# Mutating a nanobody against an EthD domain-containing protein

The starting design is a 118-residue nanobody modelled against an EthD domain-containing protein from a Myxococcales bacterium.

Target: MTRLAEIDRLVLWVGSASEANSAGEGSTIASFPRDSALGGSLLTYGTSSGVPRALLESLRLPEQPTLLAVWVPPPEIEPSGLVEAFEAHFQAGLGERNAVTHFIASYAHTGRLATTNTSESLAGLMVALTDCSNPSDVDAFQDWYDEVHAPEALAPGIYATARRFLRTSPATPGSGIRAAEFLALYESKQPGAEAFAEIFSAEHRPPSPLHPSCRVRAVWAFDRL

Starting binder: QVKLEESGGGLVQAGGSLRLSCAASGRTFSIFANGWFRQTPGKERELVAAIDWSEAETHYADSVKGRFTISRDNAKSTVYLQMNSLKPEDTAVYYCAAALLYEEKLYWGPGTQVTVSS

Predicted starting complex, target first:
């Protein structure tokens, strides 16, 4: 079983089940190609069942992604070809009638944070996308993330693992659901929405303020499929 | 239980500014999104502004866009509505709302009166 806490690089695909395909996320995930010709591992996630999508619609907030895939490529594939390899084998097989792609980005492990390996099944995923708004702050931002923020998020034991990544594919211009400079993946034994609710409770929330240059672009709760 | 409480309302001259605050109290802060609504007598509540839990996504009603700003302070469990260039048409009771994980309905505060005089 591939563990996100141990990987050095990945391709992140973020999308939603197509509205033309009313069968939903399960049908779209079943359509992902399971071709192992490239090797590596493909991990798939769906929106956590505790997320109140109807309420978000009532607030006229933008659609949230409903599907996420993490491809852990084999070490033989060149870093510059990761997104193209994913597109050629995985995204192209989906077709536009199964899912809407919001973005694809490649990421490489960054930072000094270590979490212990576990043999436990990890049902939940929290995805955090952040930018550092001031380029001259990047070293301090990274130190804060590794030495303060992520350790505080892990301290309550709600998330078993955390791993941080820096985007290696080009930035996508525009607004909406898009890749950020930094990616953090937190895995939990509990489903994504339950873990999220606990970590943001007054009892367990990270006590330190965010670094002044931290711009949170997304925080999503997902369940392993 | 989540309890929402608005503050910062009052009387202001046209063209002025006010900042509304909505403090959440209790144990539950699994807020997935927040909103500000307003209501005048005889009308239904209308959405004024909303923000999601990541602060990355916002919505504004056309009538307030460019004048009002919603923001969150997650450390204080507080949502703000900065209201600039106020008009008499903005006179209403303003309500804050919260969408929580596993909930089918918004949680509401008791409301705060904003009155903009000519």
């Amino acid at each position: 079983m591939t563990r996100l806490a141990e990987i050095d690089r990945l391709v992140l695909w973020v999308g939603s089940a197509s509205e033309a395909n009313s069968a939903g996320e399960g049908s779209t995930i079943a359509s992902f190609p399971r071709d192992s010709a490239l090797g590596g591992s493909l991990l798939t996630y769906g929106t956590s069942s505790g997320v109140p999508r109807a309420l978000l619609e009532s607030l006229r907030l933008p659609e949230q992604p409903t599907l996420l895939a993490v491809w852990v490529p084999p070490p033989e594939i060149e870093p510059s070809g990761l997104v193209e390899a994913f597109e050629a084998h995985f995204q192209a097989g989906l077709g536009e009638r199964n899912a809407v792609t919001h973005f694809i980005a490649s990421y490489a492990h960054t930072g000094r944070l270590a979490t212990t390996n576990t043999s436990e099944s990890l049902a939940g995923l929290m995805v955090a996308l952040t930018d550092c708004s001031n380029p001259s702050d990047v070293d301090a931002f990274q130190d804060w993330y590794d030495e303060v923020h992520a350790p505080e998020a892990l301290a309550p034991g709600i998330y078993a693992t955390a791993r941080r990544f820096l985007r290696t594919s080009p930035a996508t211009p525009g607004s909406g659901i898009r890749a950020a400079e930094f990616l953090a993946l937190y895995e939990s034994k509990q489903p994504g929405a339950e873990a999220f609710a606990e970590i943001f409770s007054a009892e367990h929330r990270p006590p330190s303020p965010l670094h002044p240059s931290c711009r949170v672009r997304a925080v999503w709760a997902f369940d392993r499929l | 239980q989540v309890k929402l409480e608005e503050s910062g309302g009052g009387l202001v001259q046209a063209g002025g500014s006010l900042r509304l605050s909505c403090a959440a109290s209790g144990r539950t802060f699994s807020i997935f999104a927040n909103g500000w609504f307003r209501q005048t007598p005889g009308k239904e509540r209308e959405l004024v502004a909303a923000i999601d839990w990541s602060e990355a996504e916002t919505h504004y009603a056309d009538s307030v866009k460019g004048r009002f700003t919603i923001s969150r302070d997650n450390a204080k469990s507080t949502v703000y509505l900065q209201m600039n260039s106020l008009k008499p048409e903005d006179t209403a009771v303003y309500y804050c709302a919260a969408a929580l994980l596993y909930e089918e309905k918004l949680y509401w505060g008791p409301g705060t009166q904003v009155t903009v005089s000519s």

Numbering is sequential along each chain and follows no antibody scheme. Binder Phe37, Leu47, Ala50, Ala99 and Leu106 gather around Leu55 and Leu59 of a target helix. Binder Phe32, Leu101 and Tyr102 cover the preceding loop, while CDR2 reaches target Phe196 and the strand carrying Arg217. All structures, and all verdicts on whether binding rises, falls or holds, are computed rather than measured.

Each variant is made from, and compared with, the best design so far, called the reference.

## 1. Position 59

The first variant has tyrosine in place of His59, which rests against target Arg60. Predicted affinity is essentially unchanged, and the reference stays. Tyrosine meets the same arginine, so either ring seems to serve.

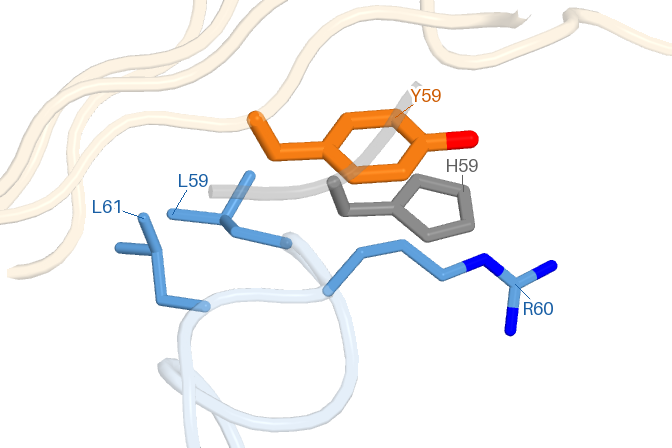
Tyrosine (orange) in place of His59 (gray), with target Leu59, Arg60 and Leu61 (blue). Throughout, dashed lines are the polar contacts of just the one model drawn; the discussion ignores those that don't recur across predictions.

## 2. Positions 32 and 102

Threonine goes in place of Phe32, which covers target Val51, Pro52 and Leu56, and proline in place of Tyr102, whose backbone hydrogen-bonds to target Gly50. The variant scores far below the reference, with no reliable pose. Losing the rings or restricting the backbone could each be responsible.

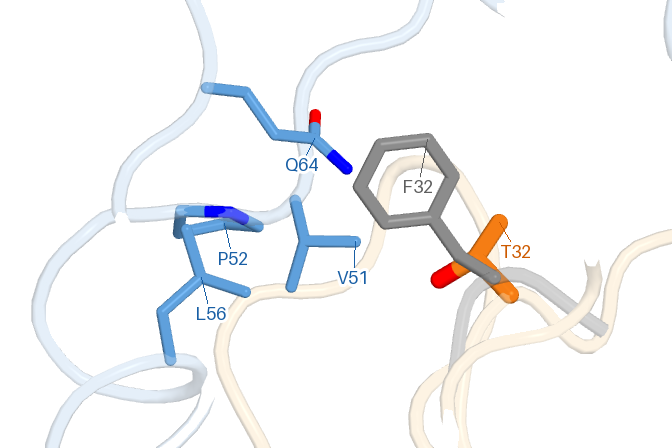
Threonine in place of Phe32, with target Val51, Pro52 and Leu56.

## 3. Positions 32 and 57

This variant has tyrosine in place of Phe32, beside target Val51, and leucine in place of Glu57, against target Pro62. Predicted affinity decreases. Tyr32 hydrogen-bonds to target Gln64 but leaves Pro52, while Leu57 keeps the Pro62 contact. The two effects cannot be separated.

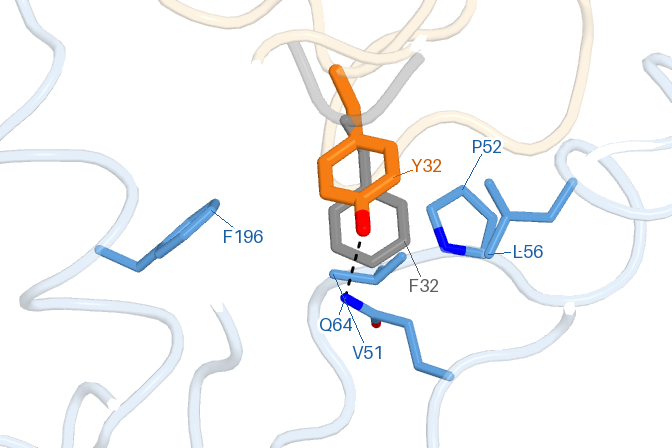
Tyrosine in place of Phe32, with target Val51, Pro52 and Gln64.

## 4. Positions 56 and 105

Tyrosine stands in place of Ala56, which contacts target Arg217, and methionine in place of Lys105, which grazes target Leu55. Predicted affinity increases, and both mutations enter the reference. Tyr56 lies against target Arg178 and Arg217, whereas Met105 stays peripheral. Aromatic packing against arginine is a plausible cause, though neither mutation is tested alone.

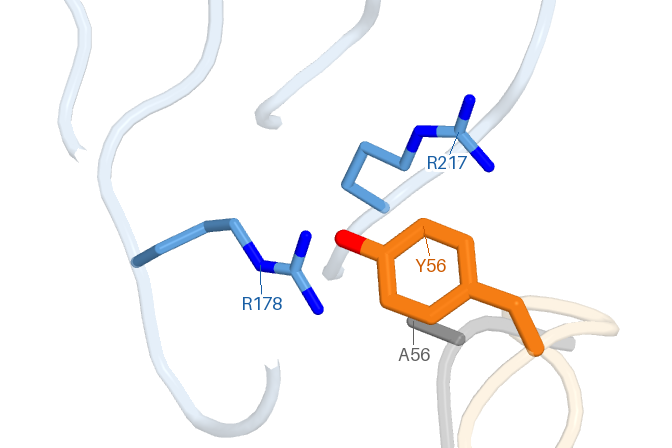
Tyrosine in place of Ala56, with target Arg178 and Arg217.

## 5. Positions 32 and 33

Tyrosine in place of Phe32, on the target's Val51 patch, accompanies aspartate in place of Ala33, which skims target Leu59 and Leu61. The pair is predicted to destabilize the complex greatly, and no dependable pose emerges. A charge beside two leucines is probably costly.

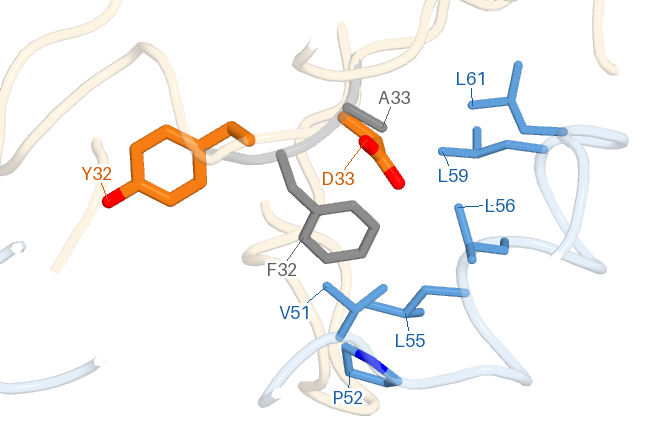
Tyrosine and aspartate in place of Phe32 and Ala33, overlaid on the reference pose near target Val51, Leu59 and Leu61.

## 6. Position 99

Tryptophan goes in place of Ala99, whose methyl group meets target Leu55. Predicted affinity decreases sharply. The pose is uncertain, but a large indole probably cannot fit against the helix.

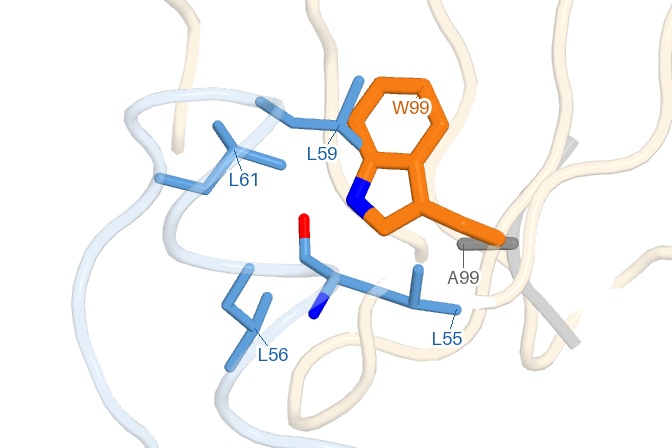
Tryptophan in place of Ala99, overlaid on the reference pose near target Leu55 and Leu59.

## 7. Position 106

The mutation is tryptophan in place of Leu106, another partner of target Leu55. The variant scores far below the reference and cannot be placed with confidence. Crowding is again a reasonable guess.

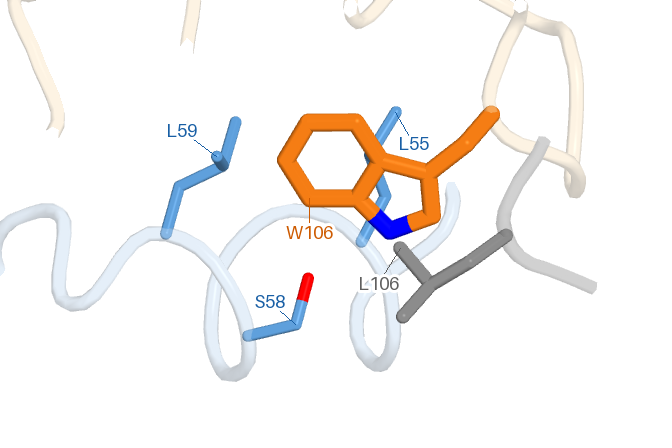
Tryptophan in place of Leu106, with target Leu55, Ser58 and Leu59.

## 8. Position 103

Threonine stands in place of Glu103, which only brushes target Pro52 and Leu55. Predicted affinity decreases greatly, and the pose is unresolved. Such faint contacts do not explain the loss.

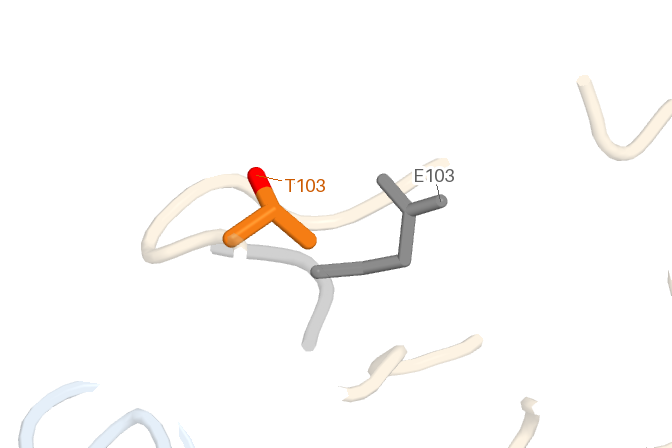
Threonine in place of Glu103, with no target residue close enough to draw.

## 9. Positions 32, 51 and 103

This variant has tyrosine in place of Phe32, on target Val51 and Pro52, leucine in place of Ile51, near target Leu61, and arginine in place of Glu103, near target Leu55. It scores below the reference. The pose moves, Tyr32 again trades target Pro52 for Gln64, and binder Arg72 approaches target Arg205, which may repel it.

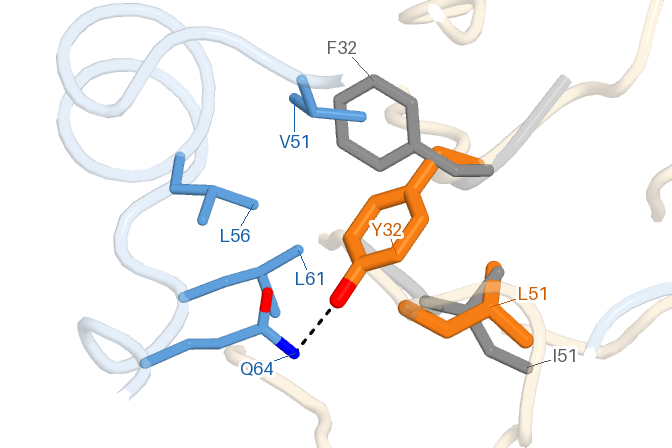
Tyrosine and leucine in place of Phe32 and Ile51, with target Val51, Leu61 and Gln64.

## 10. Positions 30, 56 and 100

Aspartate goes in place of Tyr56, the partner of target Arg178 and Arg217, with arginine in place of Ser30 and lysine in place of Leu100, both marginal to the interface. Predicted affinity decreases. Asp56 forms salt bridges with both target arginines, and Arg30 reaches target Phe200. The ion pairs may not repay the lost ring and the cost of shedding water, although the other mutations could contribute.

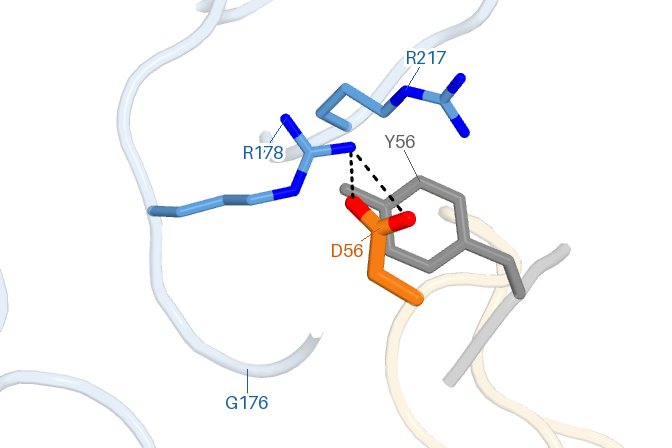
Aspartate in place of Tyr56, with target Gly176, Arg178 and Arg217.

## 11. Position 101

Aspartate stands in place of Leu101, which contacts target Val51 and Phe196. This is predicted to destabilize the complex severely. Asp101 hardly reaches the target, the binder shifts, and its Phe32 loses target Pro52 and Leu55. This nonpolar site apparently suits a carboxylate poorly.

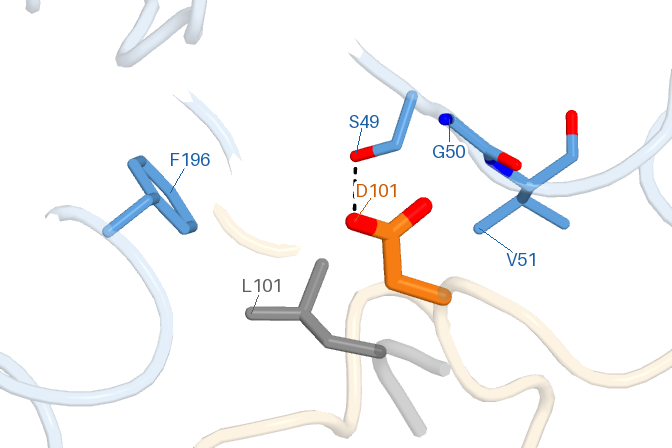
Aspartate in place of Leu101, with target Gly50, Val51 and Phe196.

## 12. Position 99

The mutation is glycine in place of Ala99, against target Leu55. The variant scores far below the reference, without a trustworthy pose. Glycine removes the methyl group and may loosen the backbone. Together with variant 6, this suggests a closely fitted site.

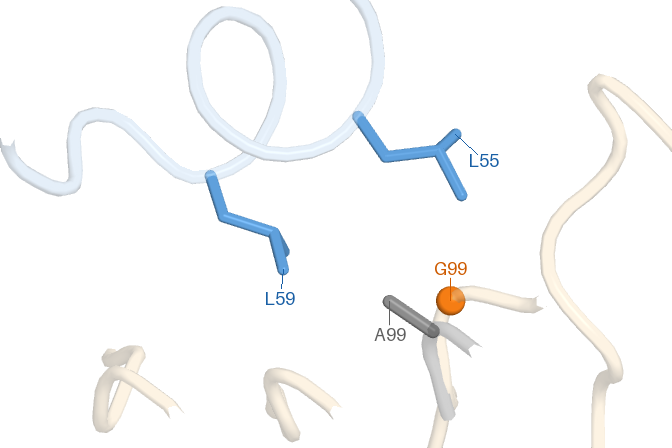
Glycine in place of Ala99, overlaid on the reference pose near target Leu55 and Leu59.

## 13. Positions 29 and 101

Glutamate goes in place of both Phe29, which contacts target Phe200, Ser201, Ala202 and Arg205, and Leu101, on target Val51 and Phe196. Predicted affinity decreases steeply. Neither glutamate makes more than a glancing contact, consistent with an acid being unsuitable at binder position 101.

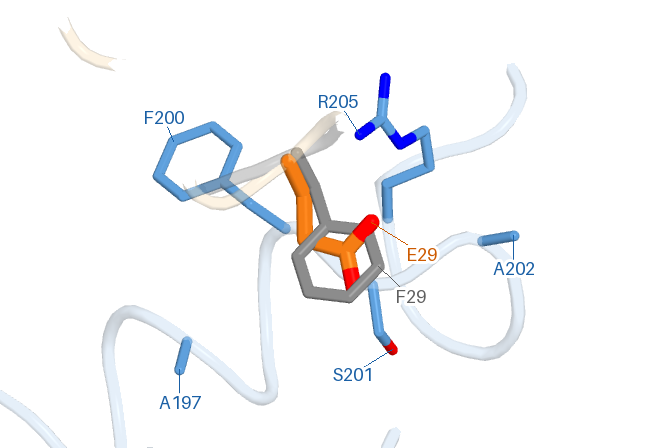
Glutamate in place of Phe29, with target Ala197, Phe200 and Arg205.

## 14. Positions 56 and 102

Leucine stands in place of Tyr56, beside the target arginines, and asparagine in place of Tyr102, against target Gly50 and Ala197. The variant scores below the reference. Leu56 moves to target Val216 and Ala218, while Asn102 keeps only the backbone hydrogen bond to Gly50. Either missing ring could account for the decline.

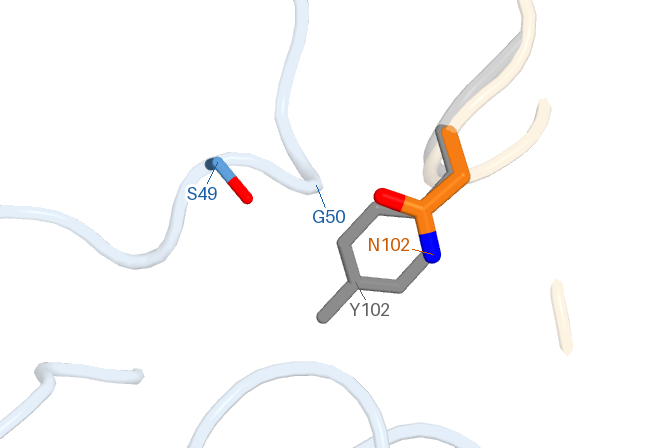
Asparagine in place of Tyr102, with target Ser49 and Gly50.

## 15. Position 32

The only mutation is tyrosine in place of Phe32, which touches target Val51, Pro52, Leu55 and Leu56. It is predicted to stabilize the complex and joins the reference. Tyr32 keeps most of that packing and hydrogen-bonds to the Pro52 backbone, while binder Glu55 gains a salt bridge to target Arg217. These bonds may explain the gain. The losses in variants 5 and 9, and perhaps 3, therefore seem to depend on the accompanying mutations.

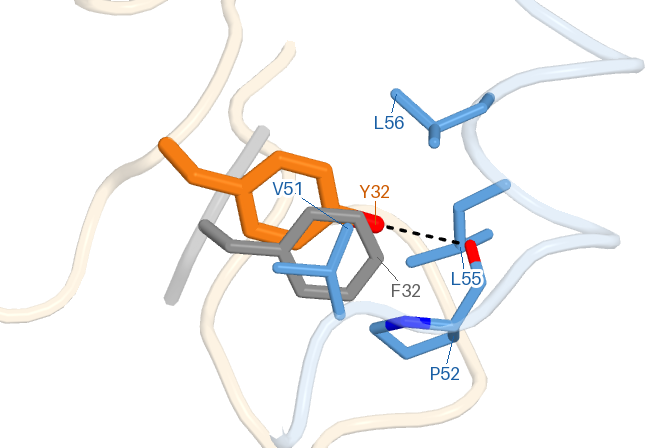
Tyrosine in place of Phe32, with target Val51, Pro52, Leu55 and Leu56.

## 16. Positions 30 and 32

Methionine goes in place of both Ser30, which grazes target Phe200, and Tyr32, bonded to target Pro52. Predicted affinity decreases greatly. In a shifted pose, Met30 finds no lasting partner, and Met32 meets target Val51 and Phe196 but not Pro52 or Leu56. Loss of the ring and its hydroxyl is a likely contributor.

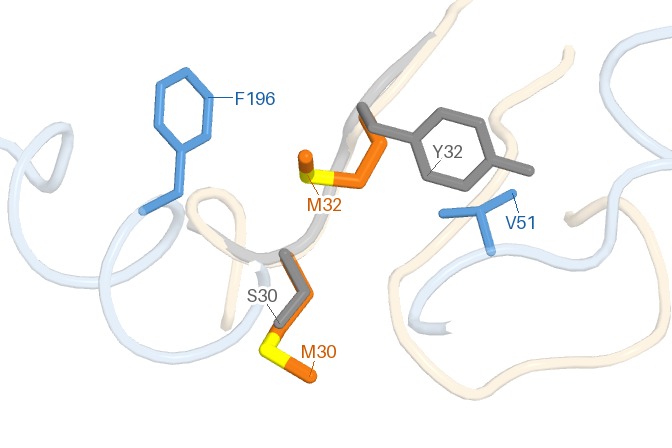
Methionine in place of Tyr32 and Ser30, with target Val51 and Phe196.

## 17. Positions 29, 55 and 57

This variant has serine in place of Phe29, on target Phe200 and Arg205, glutamine in place of Glu55, paired with target Arg217, and phenylalanine in place of Glu57, which contacts target Pro62, Gly176 and Ile177. It scores above the reference and replaces it.

Phe57 spans target Pro62 and the strand from Val216 to Val219, while Ser29 and Gln55 make little contact. The binder repositions: its Trp53 gains target Phe196 and a hydrogen bond to the Ala197 backbone, and its Tyr32 loses the bond to target Pro52. Broader nonpolar packing may outweigh the lost polar contacts, but no single mutation can be credited.

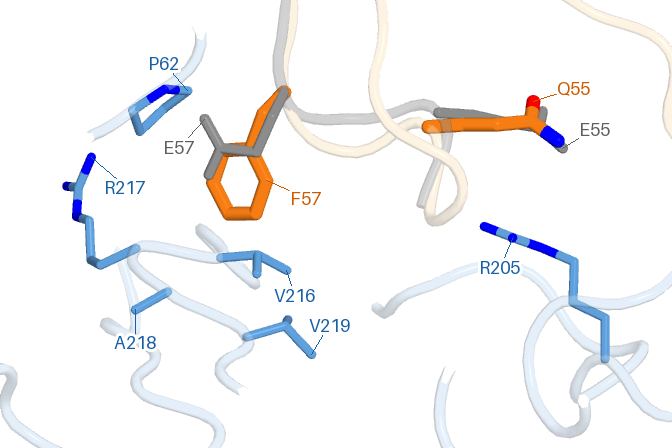
Phenylalanine and glutamine in place of Glu57 and Glu55, with target Pro62, Arg205 and Val216 to Val219.

## What this target wants from a binder

Variant 17 is the best overall and scores far above the start, with a confidently predicted interface. It carries Ser29, Tyr32, Gln55, Tyr56, Phe57 and Met105.

Final binder: QVKLEESGGGLVQAGGSLRLSCAASGRTSSIYANGWFRQTPGKERELVAAIDWSQYFTHYADSVKGRFTISRDNAKSTVYLQMNSLKPEDTAVYYCAAALLYEEMLYWGPGTQVTVSS

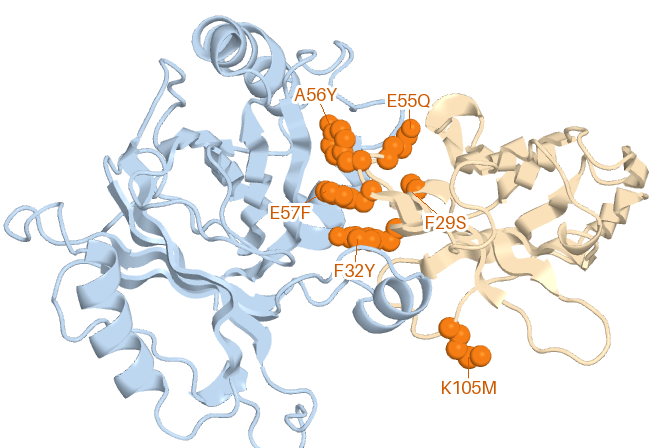
The final complex, with the target pale blue, the binder pale orange and mutated side chains as orange spheres.

The predictions favor a closely fitted nonpolar surface around target Leu55 and Leu59, supplied by binder Phe37, Leu47, Ala50, Ala99 and Leu106. Near the target loop from Gly50 to Pro52, they favor tyrosine at binder positions 32 and 102 and leucine at 101. Aromatic binder residues at 53, 56 and 57 cover target Phe196, Phe200 and the Val216 strand, although Trp53 is never varied and positions 56, 57 and 102 change only in combinations.

The predictions disfavor acids at binder positions 33 and 101, tryptophan at 99 or 106, glycine at 99 and threonine at 103. Overall, they favor well-fitted packing over added charge pairs.